The binder covers a largely helical surface of a flowering-plant ribosomal protein, where nonpolar side chains lie among polar and charged ones. It is a 63-residue minibinder that meets this surface with two helices and the loop between them. All structures and binding effects described here were computed, and none was measured.

Target sequence: MASPLHSIVIQKLLSTNAQLGRRVVGQHLKVFTYGSRNGTAIMDSDKTLICLRNASQFIASLAQQKGRFMFVNTNPLFDEIIEHMTKKIGCYSPSMNSLWRTGGFLTNSFSPKKFRSRNKKLCFGPTQPPDCLVIFDSDRKSSVILEAHRLRIPIVSLVDSAMPLDYFSKITYPVPANDSLQFVYLFCNLITKTFLLHHHNNHNHNNTRGEDKTHNKDQMLLASA

Starting binder: MRRRFFSRSDRYEEERAEFLAQMEAYREAMAELLGMDPDSPETRAERESDLALWERAFDRFFD

This is the structural model for those sequences.
């Protein structure tokens, strides 16, 4: 088993790019810091790796159950990476749809009339809530984290050292990181590969006894490639 | 006394080369994590697709 060796490789890469936090470290995030250098927090790569494993295991379980992911991102530099990932696994990327920035997007998923754009056009939320949110950039303006928490939708989120406690406490699988393109690529690649490995597993419970009432048939077409 | 003249073009090439090298290191580490052969034709084809993605992402970041 190669777990200890590849953990060391990942840890080395994280320590070159992901260890630099912010000057402000919330007390609730001190558990993820190793120390400071020149006034800048140094993130603990061992804890980041543990958090990546926990998130990956959760994503694997959802992939086996044909779960739906909703990807949330406010940083336009990450949009193409996220789009590339969703193309490979056939999950939705709502980056082209900014309605999640409006309050009530998730909590009114069965009531599209509650969402109105500024141009007064009828706007639709998702027909059903996602099974998981994956957040790449913490949004300072939207209520999507609060809505997901109320609906008991698990949140996998990148967190920096300055994230407010109110948001951090609602994240199910926090991943301490900086917001570099390099780390976002690693994270997207990990999600994509984990999904593909477990979504194609013929031994996962592809149960034919009526539990298959979801709209999973066409959604899996890209994931089988 | 030799004087290096740094232009925006020179800084671009240096930063781009460093970024692409870091992205390749992440790709190789991920291949090891998942038990994938980094030299397979499938893995090399993925690298070429990822390279184009990385170049576009860097250009947006550099601007």

Each mutant was made from, and compared with, the best design so far, called the reference. Replacements are always in the binder.

## Mutant 1: L34N

L34, at the end of the binder's first helix, rested against target K193. With asparagine there, the design scored below the reference and was dropped. The mutant could not be placed reliably on the target, so its contacts are unknown. Leucine probably suits the hydrocarbon stem of that lysine better than a polar amide does.

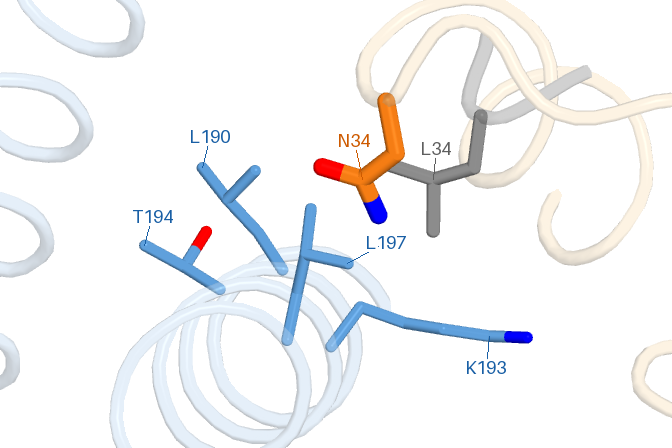
L34N near target L190, K193, T194 and L197, with the old side chain gray, the new one orange and target residues blue. The close-ups each come from a single predicted structure, whose polar contacts are dashed; the text follows the consensus of the predictions, so the two can differ.

## Mutant 2: Y26V

Y26, in the first helix, lay against target L13, N17, Q182 and L186, hydrogen bonding to N17 and the L13 backbone. The modelled interface improved with valine, making this the new reference. V26 touched target Q182, Y185 and L186, while binder L33 lost target H6. A compact nonpolar residue may fit here well enough to outweigh the lost hydrogen bonds.

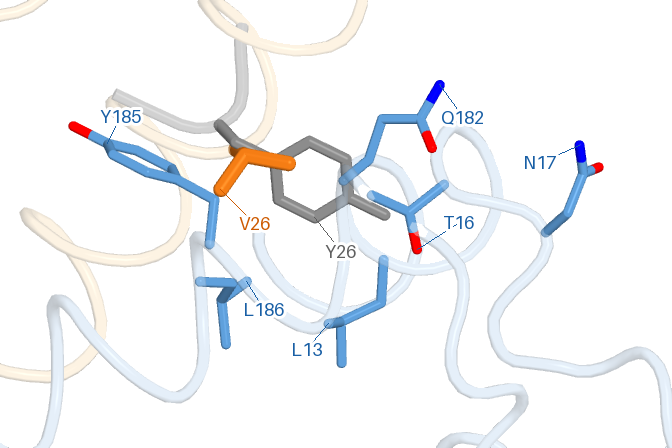
Y26V among target L13, N17, Q182, Y185 and L186.

## Mutant 3: A25Q

A25, in the first helix, only grazed target K12 and S15. Glutamine scored about level with the reference and was not kept. It reached target L13, and binder E32 picked up target H6, but these apparently peripheral contacts brought no net benefit.

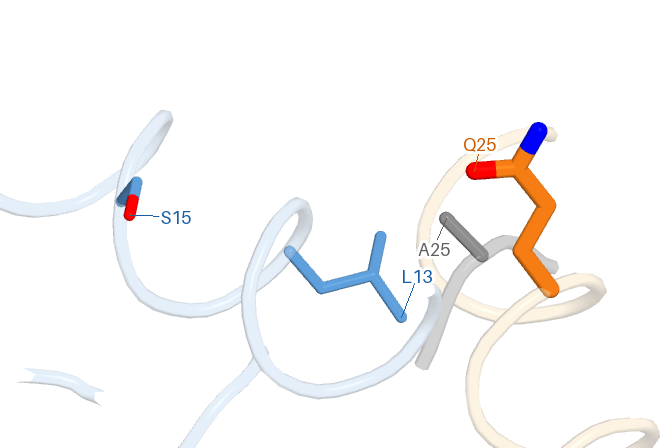
A25Q beside target L13 and S15.

## Mutant 4: V26I

V26 sat against target Q182, Y185 and L186. The predicted effect of isoleucine was positive, and it was carried forward. I26 kept those partners and added target L13. Elsewhere, binder M23 gained target L181 and binder F61 gained target L77, while binder M36 left target K193. The extra carbon plausibly filled spare room without the bulk of tyrosine.

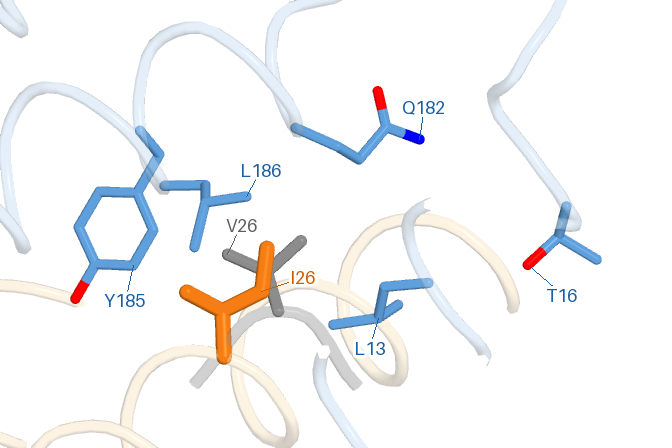
V26I with target L13, Q182, Y185 and L186.

## Mutant 5: R27K/E46F

R27, in the first helix, made marginal contact with target Y185 and N189, and E46, in the second, formed a salt bridge with target K193. The pair scored far below the reference and was discarded. No dependable binding arrangement emerged. Trading a charge partner of K193 for an aromatic ring is a plausible cause, though this mutant cannot separate the two replacements.

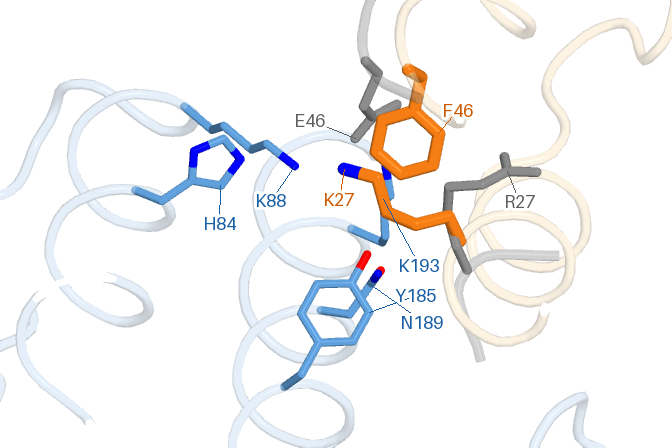
R27K/E46F laid onto the earlier design's pose, near target H84, K88, Y185, N189 and K193.

## Mutant 6: M30S

M30, in the first helix, leaned on target N189, L190 and K193. Serine was expected to enhance affinity and joined the reference. S30 hydrogen bonded to N189 and K193 while staying against N189 and L190.

The binder also shifted. Its E28 formed a salt bridge with target K12, its E32 and L33 met target L5 and L190 respectively, and its M23 lost target L181. A small hydroxyl side chain probably both satisfied the polar neighbours and let the helix settle differently.

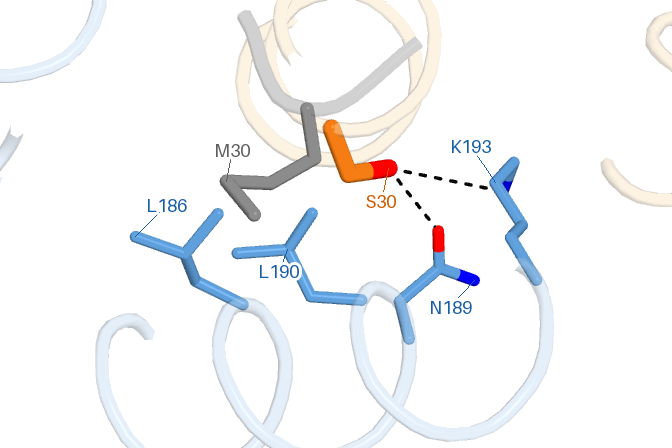
M30S near target L186, N189, L190 and K193, with the old binder laid onto the new pose.

## Mutant 7: M36H

In the current reference, the binder's loop residue M36 lay along target K193. Histidine made the modelled interface deteriorate sharply, so methionine stayed. H36 still touched K193, but binder E28 lost its salt bridge to target K12, and binder E46 its hydrogen bond to target N189. A rigid, polar ring in the loop may have disturbed the seating of both helices.

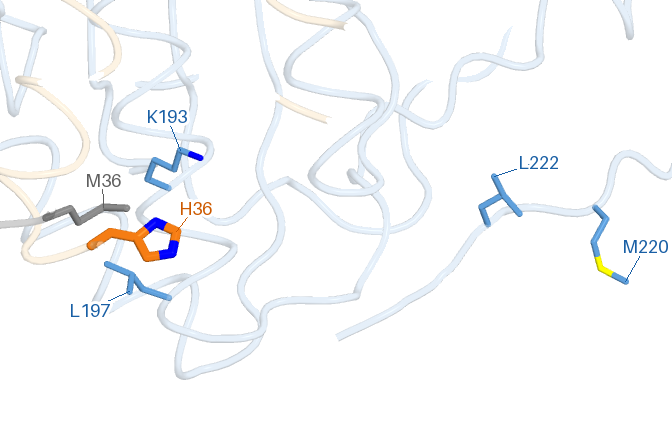
M36H beside target K193, L197, M220 and L222.

## Mutant 8: W54F

W54, in the second helix, contacted target Y185. The predicted effect of phenylalanine was neutral, and the reference stood. F54 retained that contact, although binder F61 lost target L181. The smaller aromatic ring seemed sufficient here.

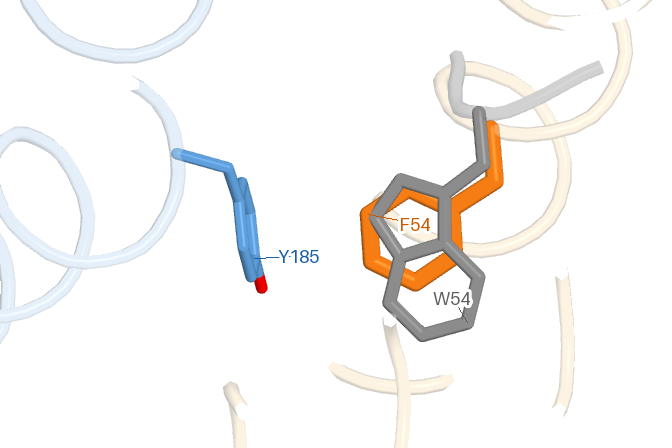
W54F next to target Y185.

## Mutant 9: I26V/S49E

I26 touched target T16, Q182, Y185 and L186, while S49, in the second helix, only brushed target H84 and K88. Together the replacements scored above the reference, and both were adopted. V26 kept just Y185 and L186, and E49 settled against H84.

Glutamate's reach and charge may suit the area around H84 and K88. Valine had scored below isoleucine earlier, but that was before the binder shifted, so neither replacement can take sole credit.

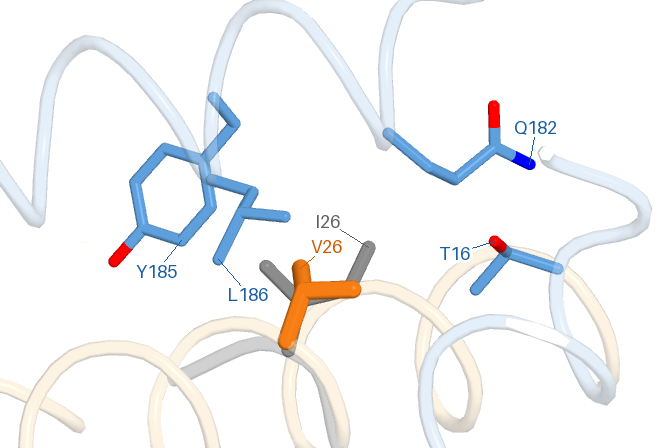
I26V among target T16, Q182, Y185 and L186.

## Mutant 10: E46S

Binder E46 held a hydrogen bond to target N189 and a salt bridge to target K193. Serine was expected to reduce affinity and was set aside. S46 hydrogen bonded to target K88 instead, apparently a poor substitute for what the longer, charged side chain provided.

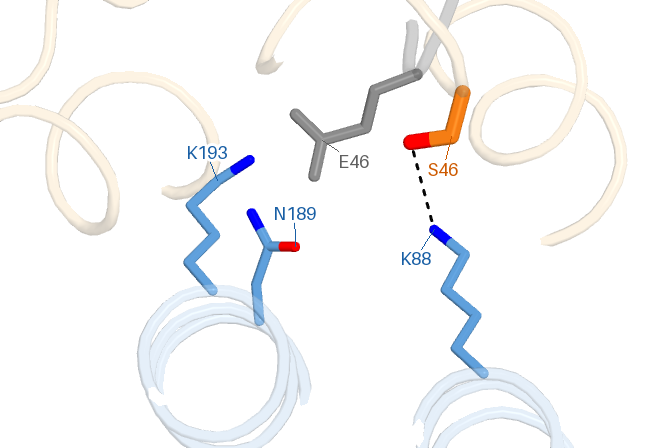
E46S with target K88, N189 and K193.

## Mutant 11: E49P/R56I

In the second helix, E49 rested on target H84, and R56 formed a salt bridge with target E80. The predicted effect was strongly negative, and neither replacement was kept. P49 hardly reached H84, and I56 touched E80 without pairing with its charge. Proline may also have distorted the helix, so either replacement could be responsible. Binder Q22, A31 and L33 lost target T16, K193 and R53, respectively.

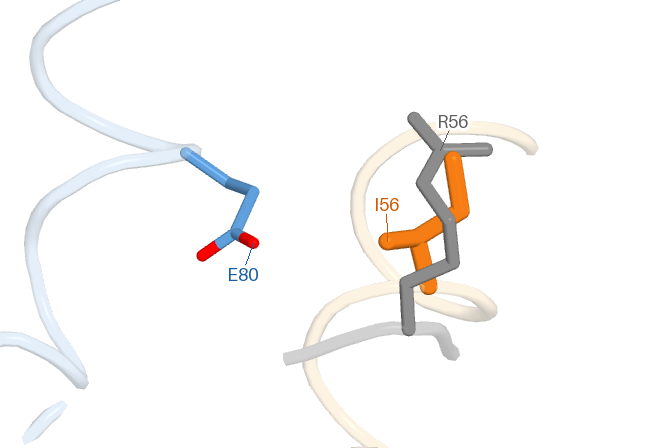
R56I facing target E80.

## Mutant 12: R27K

Binder R27 now lay against target Y185. Lysine left the modelled interface about as good as before, and arginine remained. K27 only skimmed target Y185, N189 and K193, while binder D50 gained packing against target H84. This tolerance points to E46F as the likelier problem in mutant 5, although the reference had changed since then.

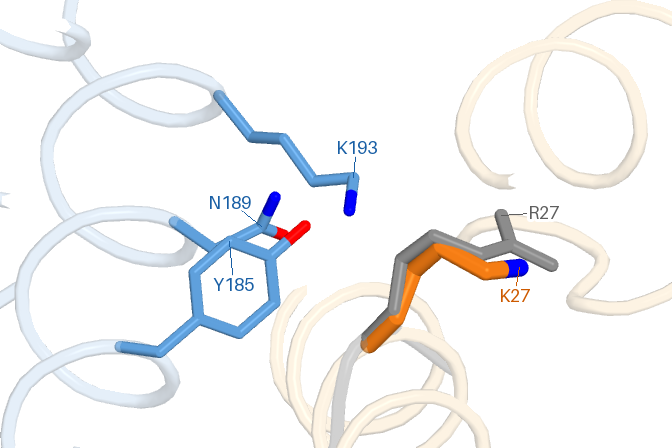
R27K near target Y185, N189 and K193.

## Mutant 13: M36L

The loop's M36, in contact with target K193, was replaced with leucine. The mutant scored about even with the reference and was not adopted. L36 touched target L197 instead. Taken with the histidine result, this suggests that an aliphatic side chain matters more here than contact with K193 itself.

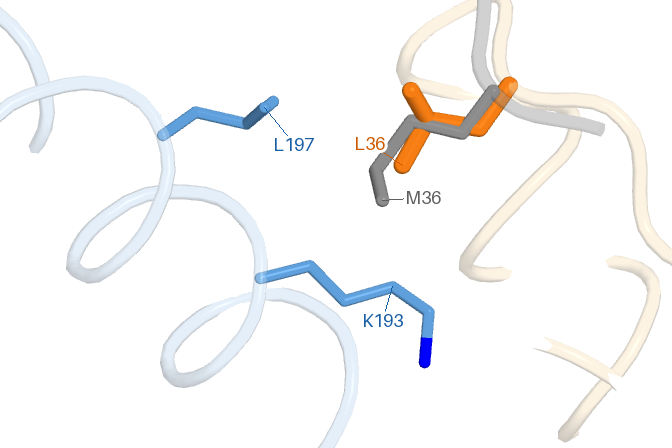
M36L beside target K193 and L197.

## Mutant 14: A25M/E46H

Binder A25 touched target K12, and binder E46 bridged target N189 and K193. The modelled interface deteriorated greatly, leaving the reference in place. M25 met target S15, while H46 gave up both partners and scarcely reached target K88. Binder V26 gained target T16, but binder Q22 lost it, and binder L33 lost target R53. Removing the glutamate probably hurt, as in E46S, but A25M was never tested alone.

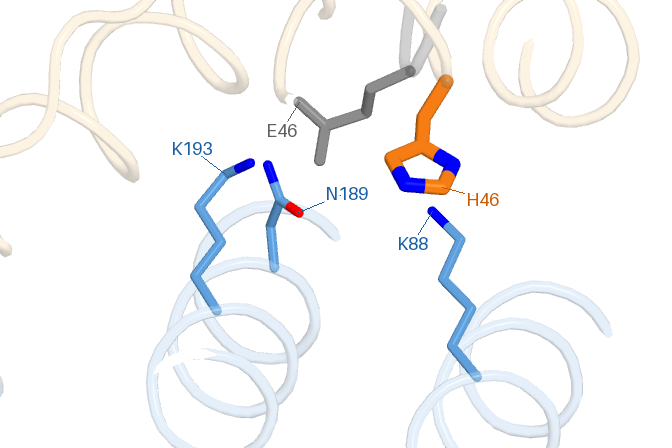
E46H near target K88, N189 and K193.

## Mutant 15: D50I

D50, in the second helix, hydrogen bonded to target H84 and Y185. Isoleucine was expected to reduce affinity substantially and was rejected. I50 touched both residues but could bond to neither, probably leaving their polar groups covered and unpartnered. Binder V26 gained target Q182, while binder Q22, A31 and L33 lost the same contacts as in mutant 11.

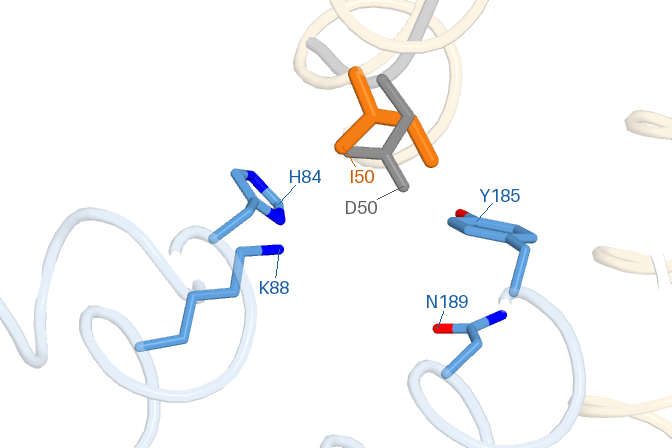
D50I among target H84, K88, Y185 and N189.

## Mutant 16: A29K

A29, in the first helix, sat against target K12. Lysine scored far below the reference, so alanine stayed. K29 contacted target V9 instead, binder Q22 lost target S15 and T16, and binder A25 lost K12. A long, positive side chain probably crowded this close approach and may have repelled the target's lysine.

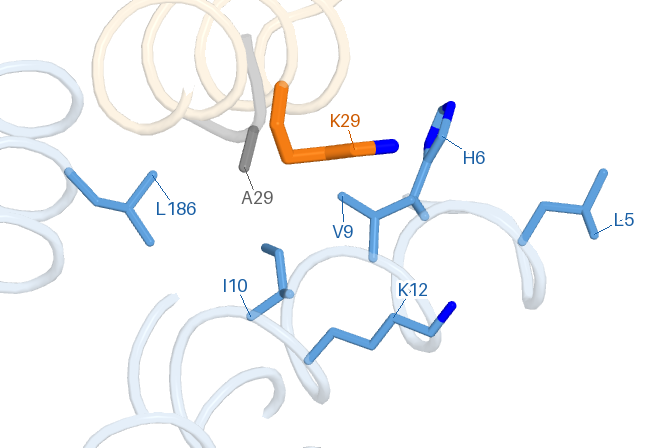
A29K with target L5, V9, I10, K12 and L186.

## Mutant 17: V26M

Binder V26 contacted target Y185 and L186. Methionine had essentially no predicted effect, and valine was retained. M26 kept both partners and added target K12, L13, T16 and Q182. The wider contact does not explain the flat result, though the cost of ordering a flexible side chain might.

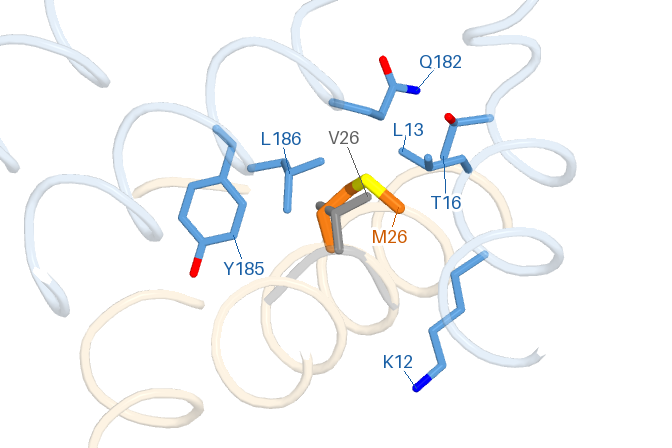
V26M among target K12, L13, T16, Q182, Y185 and L186.

## Mutant 18: L53M

L53, in the second helix, nestled against target E80, I81 and H84. The modelled interface deteriorated with methionine, and leucine stayed. M53 kept E80 and H84 but lost I81. Binder W54 gained target I81 and L181, and binder M23 also reached L181, while binder F19, Q22 and A25 lost target Q182, T16 and K12, respectively. Branched leucine likely matched this patch better.

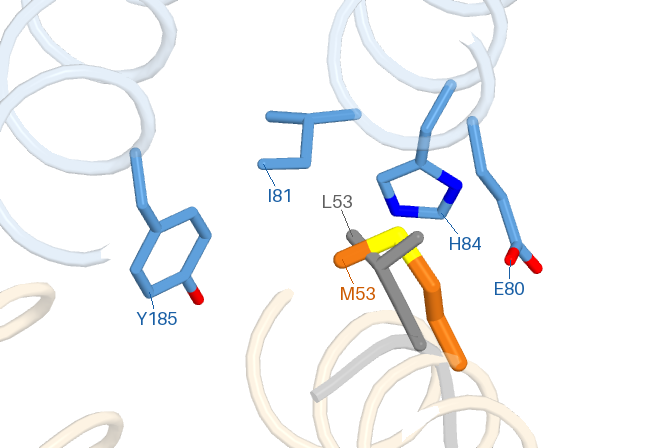
L53M beside target E80, I81, H84 and Y185.

## The best design and what the target wants

The best design was mutant 9, carrying Y26V/M30S/S49E relative to the start. It scored far above the starting binder, and its interface was predicted with confidence.

Final binder: MRRRFFSRSDRYEEERAEFLAQMEAVREASAELLGMDPDSPETRAEREEDLALWERAFDRFFD

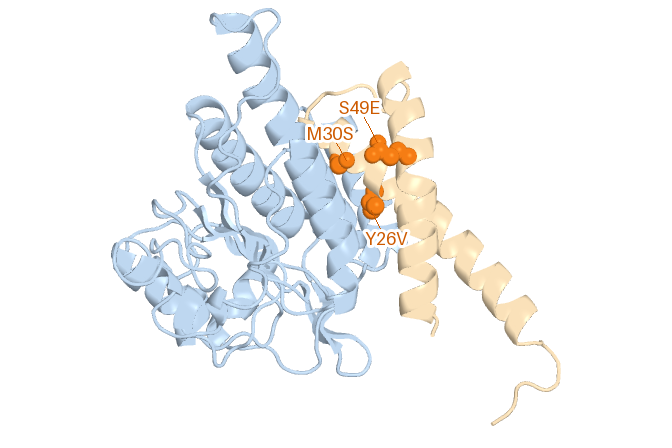
The whole final complex, with the target pale blue, the binder pale orange and the side chains of Y26V/M30S/S49E as orange spheres.

On the binder's first helix, the predictions favored modest side chains where it approached the target. Position 26 did best with an aliphatic residue against target Y185 and L186, with no fixed winner among those tried. Alanine suited position 29 beside target K12, serine suited position 30 at target N189, and leucine suited position 34 against target L190, K193 and T194. In the loop, position 36 accepted methionine or leucine.

On the second helix, they favored acidic residues: E46 for target N189 and K193, and D50 for target H84 and Y185. These went with leucine at 53 against target I81 and either tested aromatic at 54. Binder E49 at target H84 and binder R56 at target E80 also looked useful, though both were changed only in double mutants.

The predictions argued against removing the carboxylates at binder positions 46 and 50, and against lysine at 29, asparagine at 34, histidine at 36, methionine at 53 and the E49P/R56I pair. Simply adding contacts, as A25Q and V26M did, was not enough to improve predicted affinity.